# Reading a nanobody interface, one change at a time

The target is a carrier domain-containing protein from Streptomyces, and the binder is a nanobody, a single antibody domain that grips mainly with its three CDR loops. Carrier domains typically ferry chemical intermediates on a flexible arm attached to a conserved serine.

Target sequence: MSMPVETTAEAVHELIRAELVDLGIPRETIAPDTKFDTMEIDSLDVADLMTTIKRQYGVDIRRAELADVTIGELVDRIVSSTSC

Starting nanobody: QVQLVESGGGLVQAGDSLRLSCAASGRIFSNHPMAWFRQAPGKEREFVAAILPYSGSTYYADSVRGRFTISKDNAKNTVNLRMNSLKSEDTAIYYCAARKLVDFSGYYSASEVAYWGQGTQVTVSS

Residues are numbered sequentially along each chain. The structures here are modelled and the binding outcomes computed from them; nothing has been measured.

The site is formed mostly by helical residues of the target, with a few loop residues at its edge. It mixes greasy spots (Val69, Leu74, Val75, Val79) with acids (Glu65, Glu73, Asp76) and a run of serines (Ser80, Ser81, Ser83).

In the starting model, CDR2 of the nanobody does much of the work. Its Tyr54 reaches into a pocket lined by the target's Ala9, His13, Pro32, Gly72 and Val75, while its Leu52, Pro53, Ser55 and Ser57 line up along Glu73 and Asp76. In CDR3, Phe104 covers a patch from Glu65 to Arg77, and Leu101 and Val102 sit near the serines. From CDR1, Asn31 touches Val79.

Each design below changes one or two nanobody residues in the best design so far, which at first is the starting nanobody.

## 1. Tyr54→Ala + Val102→Trp

Together, Tyr54→Ala + Val102→Trp are predicted to leave the nanobody's hold on the target far looser than in the best design so far, so the start is kept. Tyr54, in CDR2, fills the pocket around the target's His13, hydrogen-bonds to that histidine, and uses its backbone to hydrogen-bond to Asp76. Val102, in CDR3, lies against Asp76 and Arg77, with a backbone hydrogen bond to Ser80. The model finds no reliable placement for the variant, so its new contacts can't be read. Alanine is probably too small to replace the tyrosine ring, but the pair can't be separated.

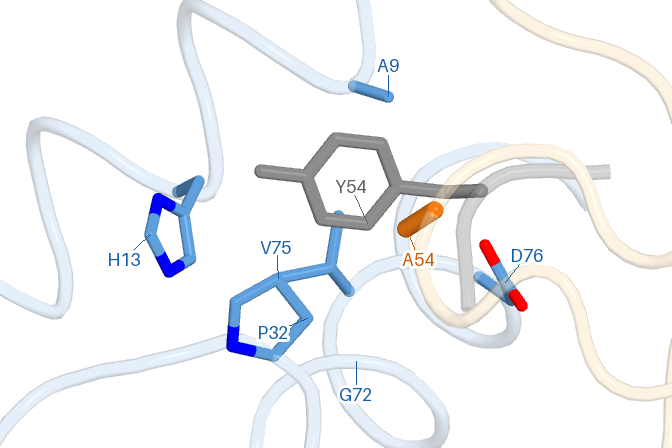
Close-up of Tyr54→Ala, with the old side chain in gray, the new one in orange, and the target's Ala9, His13, Pro32, Gly72, Val75 and Asp76 in blue. Each close-up shows one of several predicted models, with close polar atoms joined by dashes; a bond that most other predictions lack is treated as absent in the text.

## 2. Leu52→Ile + Tyr115→Phe

With Leu52→Ile + Tyr115→Phe in place, predicted binding falls a long way, and the start remains the best design so far. Leu52 is a CDR2 residue resting against the target's Asp76; Tyr115, late in CDR3, has no lasting contact with the target. Again the modelled pose is too uncertain to interpret. Isoleucine is as greasy as leucine but branches closer to the backbone, so shape may matter at position 52. Tyr115→Phe, which removes a hydroxyl, could equally be involved.

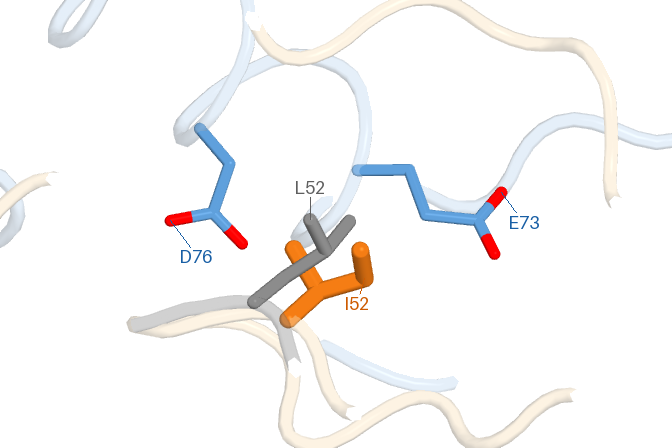
Close-up of Leu52→Ile, with the target's Glu73 and Asp76.

## 3. Tyr54→Leu

According to the prediction, the Tyr54→Leu variant binds the target far worse than the best design so far, and the change is dropped. This time position 54 is tested alone. Leucine is greasy and fairly large, but it has neither the aromatic ring nor the hydroxyl that tyrosine brings to the pocket around the target's His13. That loss is a likely reason for the drop, though the variant's pose is not dependable enough to show which contacts go.

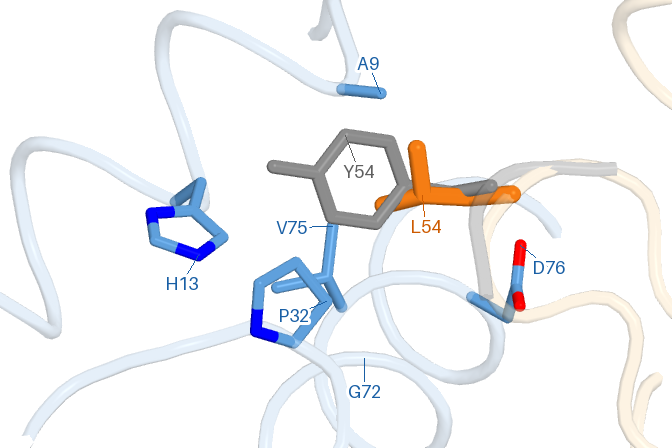
Close-up of Tyr54→Leu, with the target's Ala9, His13, Pro32, Gly72, Val75 and Asp76.

## 4. Ser55→Asn

The change Ser55→Asn is expected to leave the nanobody's hold on the target much looser than before, so the start stays in front. Ser55, next along CDR2, nestles against the target's Gly72 and Glu73 and hydrogen-bonds to Asp76 through both its backbone and its side chain. Asparagine is also polar, but larger. The extra bulk may disturb this close fit; with no trustworthy pose for the variant, that remains a guess.

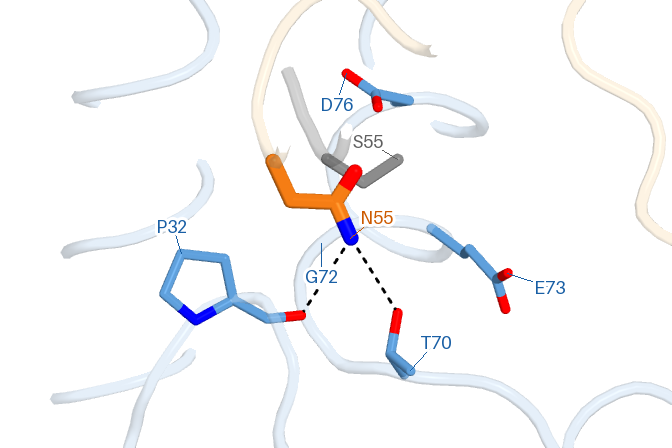
Close-up of Ser55→Asn, with the target's Pro32, Thr70, Gly72, Glu73 and Asp76.

## 5. Phe104→Tyr

With Phe104→Tyr in place, binding is predicted to fall, and the phenylalanine is kept. Phe104, in CDR3, spreads over the target's Glu65, Val69, Glu73, Leu74 and Arg77. The tyrosine still meets Glu65, Val69 and Arg77 but loses touch with Glu73 and Leu74. Tyrosine keeps the aromatic ring and adds one polar hydroxyl, which may sit less comfortably on this partly greasy patch.

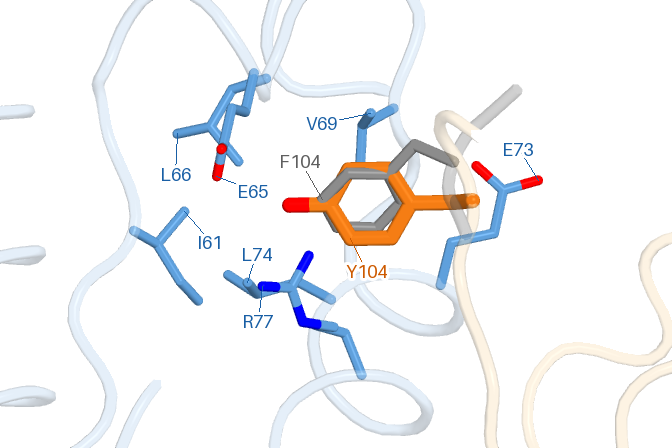
Close-up of Phe104→Tyr, with the target's Ile61, Glu65, Leu66, Val69, Glu73, Leu74 and Arg77.

## 6. Phe104→Val

By the model's reckoning, the Phe104→Val variant binds the target worse than the best design so far, which is still the start. Here the side chain stays greasy but shrinks. Valine makes no lasting contact with the target, so the whole patch from Glu65 to Arg77 loses its cover at this position. The likely reason is simple: valine is too small to do the job of phenylalanine's broad ring.

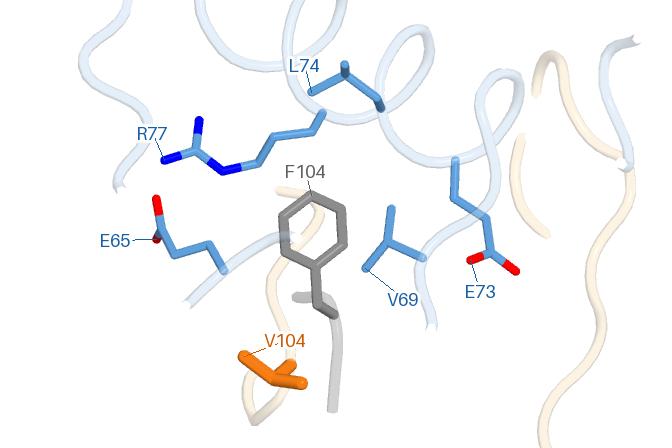
Close-up of Phe104→Val, with the target's Glu65, Val69, Glu73, Leu74 and Arg77.

## 7. Leu52→Val

The change Leu52→Val is predicted to make the nanobody's hold on the target far looser, so leucine stays at position 52. In the best design so far, this CDR2 side chain lies against the target's Asp76. Valine is greasy too, but shorter, and may not fill the same space. The variant's modelled pose is too unsure to confirm that.

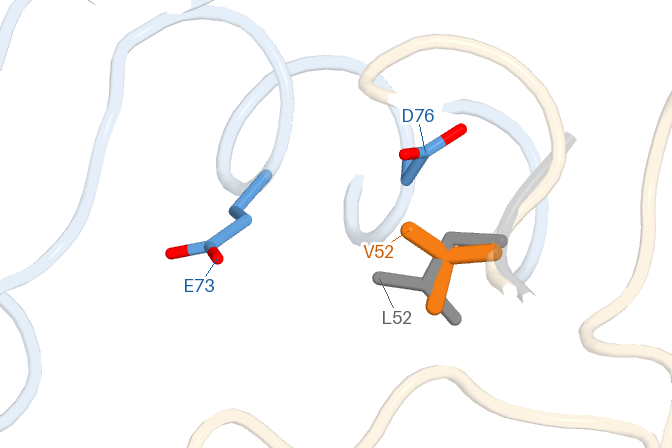
Close-up of Leu52→Val, with the target's Glu73 and Asp76.

## 8. Leu52→Gly + Leu101→Tyr

With Leu52→Gly + Leu101→Tyr in place, modelled binding falls, and neither change is carried forward. At position 52, glycine has no side chain to offer and only grazes the target's Asp76. At position 101, in CDR3, the original leucine rests on Ser81, whereas the tyrosine shifts to neighboring Ser80. The lost side chain at 52 probably hurts, but the pair leaves the effect of the tyrosine unknown.

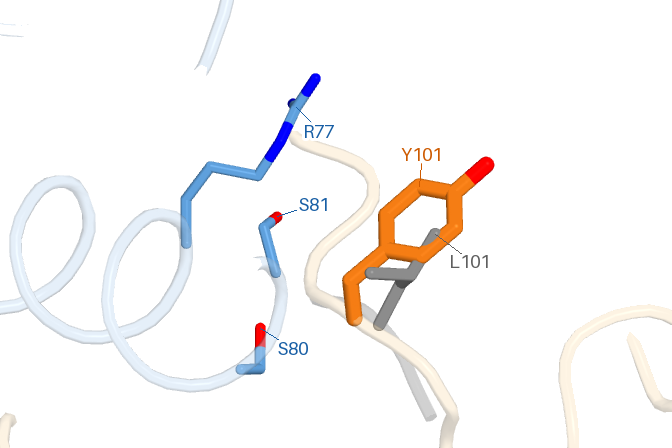
Close-up of Leu101→Tyr, with the target's Arg77, Ser80 and Ser81.

## 9. Ser57→Asp

According to the prediction, the Ser57→Asp variant binds the target far worse than the best design so far, and serine is retained. Ser57, near the end of CDR2, touches the target's Glu73 and hydrogen-bonds to it. Aspartate puts a negative charge beside that negatively charged glutamate, and repulsion between the two is a plausible cause. No dependable pose is available to check it.

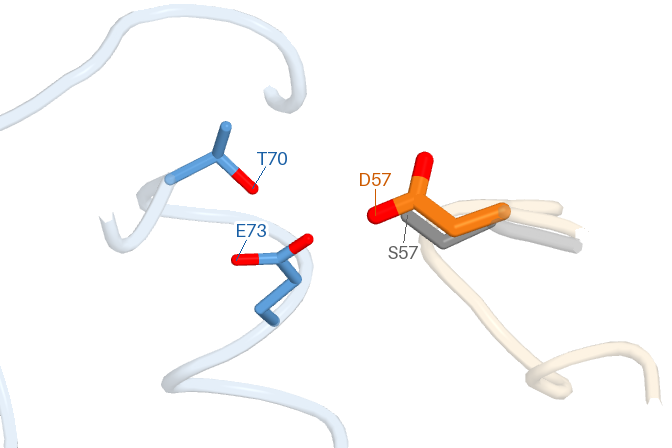
Close-up of Ser57→Asp, with the target's Thr70 and Glu73.

## 10. Leu52→Val + Tyr54→His

The pair Leu52→Val + Tyr54→His is expected to leave the nanobody's grip on the target far looser, so the start is still the one to beat. The valine already brought a large predicted loss by itself, next to the target's Asp76. Histidine is aromatic and polar, like tyrosine, but smaller, and may fill the pocket around the target's His13 less well. Its own share of the loss can't be read from this pair, and the pose is unreliable.

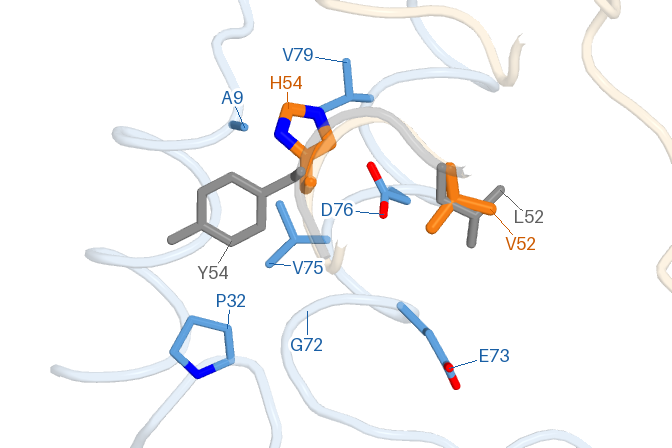
Close-up of Tyr54→His and Leu52→Val, with the variant laid onto the earlier design's pose, near the target's Ala9, Pro32, Gly72, Glu73, Val75, Asp76 and Val79.

## 11. Leu101→Thr + Tyr107→Arg

With Leu101→Thr + Tyr107→Arg in place, predicted binding rises, and this double variant becomes the best design so far. Both residues are in CDR3. Leu101 merely rested on the target's Ser81; Thr101 hydrogen-bonds to it, a sensible match of polar with polar. Position 107 has no lasting contact with the target before or after. Nearby, Val102 gives up its backbone hydrogen bond to Ser80. The threonine offers the more visible explanation, but the arginine's part remains open.

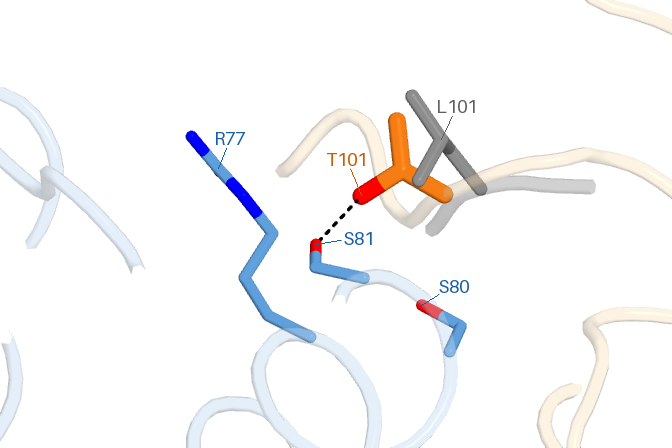
Close-up of Leu101→Thr, with the target's Arg77, Ser80 and Ser81.

## 12. Ser55→Arg

The Ser55→Arg variant is predicted to bind the target worse than the new best design, so Ser55 stays. The long arginine reaches further: its side chain hydrogen-bonds to Thr70 and to the backbone of Pro32, and it touches Asp33 as well as Pro32, Gly72 and Glu73. Val102 also regains its backbone bond to Ser80. What disappears is the serine side chain's hydrogen bond to Asp76, although the backbone one survives. On balance the contacts look richer, so they don't explain the drop.

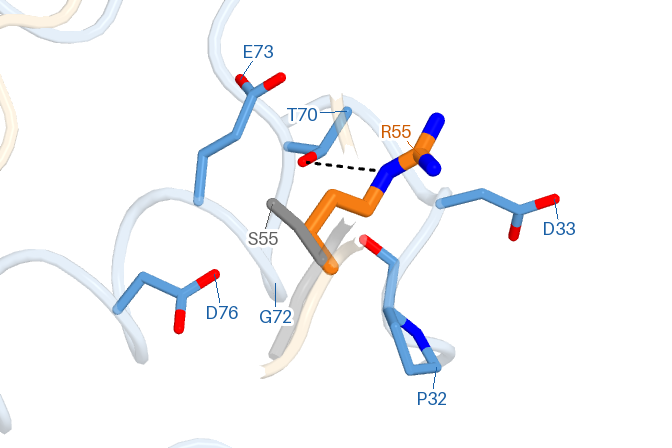
Close-up of Ser55→Arg, with the target's Pro32, Asp33, Thr70, Gly72, Glu73 and Asp76.

## 13. Tyr54→Arg

The change Tyr54→Arg is computed to make the nanobody's hold on the target much looser, and it is set aside. This pose can be read. Arginine keeps a touch on the target's Ala9 and the backbone hydrogen bond to Asp76, but contact with His13, Pro32, Gly72 and Val75 is gone. A flexible, charged chain is probably a poor stand-in for tyrosine's ring in this pocket.

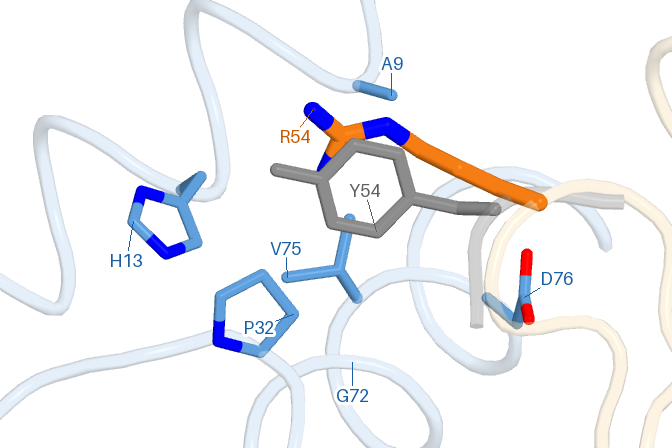
Close-up of Tyr54→Arg, with the target's Ala9, His13, Pro32, Gly72, Val75 and Asp76.

## 14. Leu52→Val

With Leu52→Val in place, now on the improved background, binding is again predicted to fall steeply, and leucine is kept. Leu52 here touches both Glu73 and Asp76 of the target; the shorter valine reaches only Asp76. Elsewhere the picture is mixed: Asn31 gains a hydrogen bond to Ser83 and Val102 one from its backbone to Ser80, while Thr101 swaps its hydrogen bond to Ser81 for simple contact. The lost reach toward Glu73 may contribute, but seems small for so large a drop.

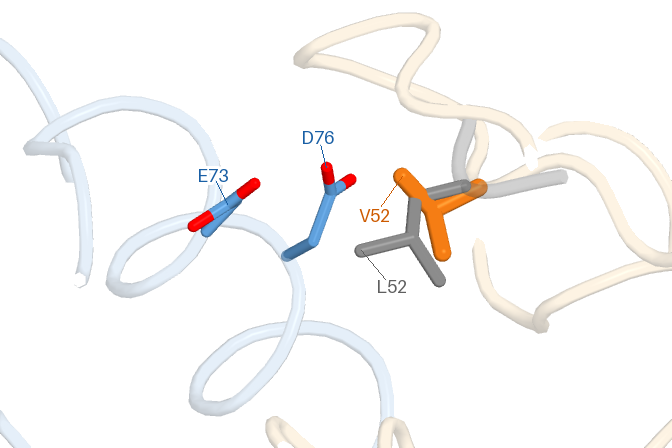
Close-up of Leu52→Val in the improved design, with the target's Glu73 and Asp76.

## 15. Pro33→Phe

According to the prediction, the Pro33→Phe variant binds the target far worse than the best design so far, which is unchanged. Pro33, in CDR1, makes only slight contact with the target's Ser80, and the phenylalanine makes none that lasts. The damage shows around it: Asn31 loses Val79, Thr101 loses its hydrogen bond to Ser81, and Val102 loses Asp76. A bulky ring here may push neighboring loops out of place.

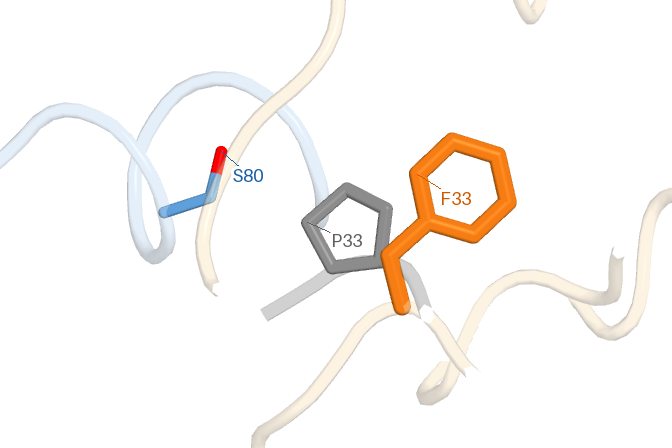
Close-up of Pro33→Phe, with the target's Ser80.

## 16. Tyr54→Phe + Ser55→Gly

Together, Tyr54→Phe + Ser55→Gly are predicted to leave the nanobody's hold on the target far looser, and both original residues stay. Phenylalanine keeps tyrosine's ring but drops the hydroxyl; glycine removes the serine side chain that hydrogen-bonds to the target's Asp76. Both changes strip away polar groups, which may be the trouble, but the pose is unreliable and the two can't be told apart.

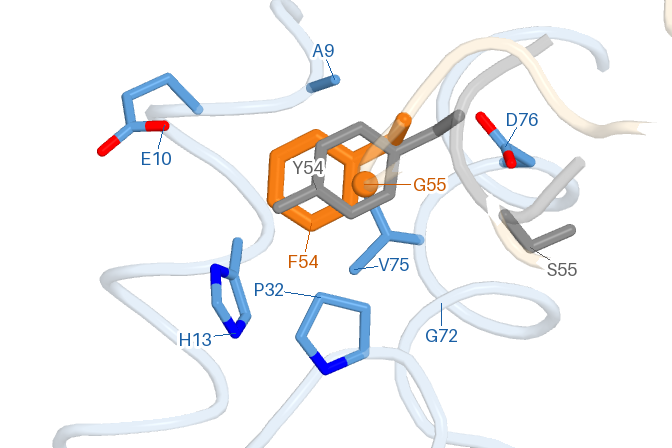
Close-up of Tyr54→Phe and Ser55→Gly, with the target's Ala9, Glu10, His13, Pro32, Gly72, Val75 and Asp76.

## 17. Arg99→Met

With Arg99→Met in place, binding is predicted to rise, and the change is carried forward. Position 99, at the start of CDR3, has no lasting contact with the target either way. The gains lie further along the loop: Thr101 adds a hydrogen bond to Ser80, Val102 forms its backbone bond to the same serine, and Phe104 now also touches Leu66. Swapping a charged side chain for a greasy one may help the loop settle, though that is only an inference.

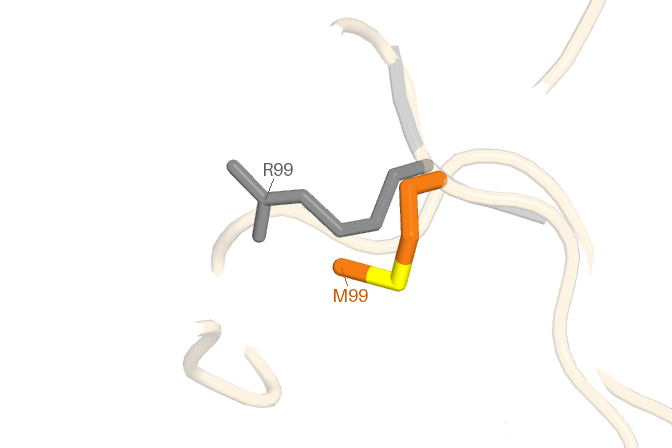
Close-up of Arg99→Met, where no target residue is close enough to be drawn.

## The design that comes out ahead

The overall best design carries Arg99→Met, Leu101→Thr and Tyr107→Arg, and its predicted binding is far better than the start's.

Final nanobody: QVQLVESGGGLVQAGDSLRLSCAASGRIFSNHPMAWFRQAPGKEREFVAAILPYSGSTYYADSVRGRFTISKDNAKNTVNLRMNSLKSEDTAIYYCAAMKTVDFSGRYSASEVAYWGQGTQVTVSS

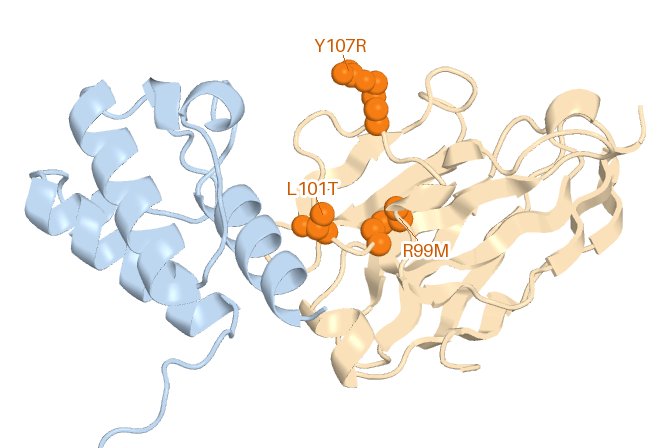
The whole final complex, with the target in pale blue, the nanobody in pale orange, and the side chains that differ from the start as orange spheres.

## What this target wants from a binder

The predictions favor leaving CDR2 largely alone. Position 54 wants tyrosine, whose ring and hydroxyl suit the pocket around the target's His13; leucine and arginine each cost a lot alone, and alanine, histidine and phenylalanine fared no better in pairs. Position 52 favors leucine over valine, with isoleucine and glycine doubtful because they were tested in pairs. Position 55 favors serine, small and polar beside Asp76, over asparagine or arginine. At 57, serine suits Glu73, and an acid is best avoided.

In CDR3, position 104 wants a broad, greasy ring: phenylalanine is favored over both tyrosine and valine. Near the target's serines, a small polar residue such as threonine at 101 looks promising, though it arrived together with Tyr107→Arg. Methionine at 99 is favored without touching the target, a reminder that residues behind the interface can matter. In CDR1, the predictions advise against a bulky ring at position 33.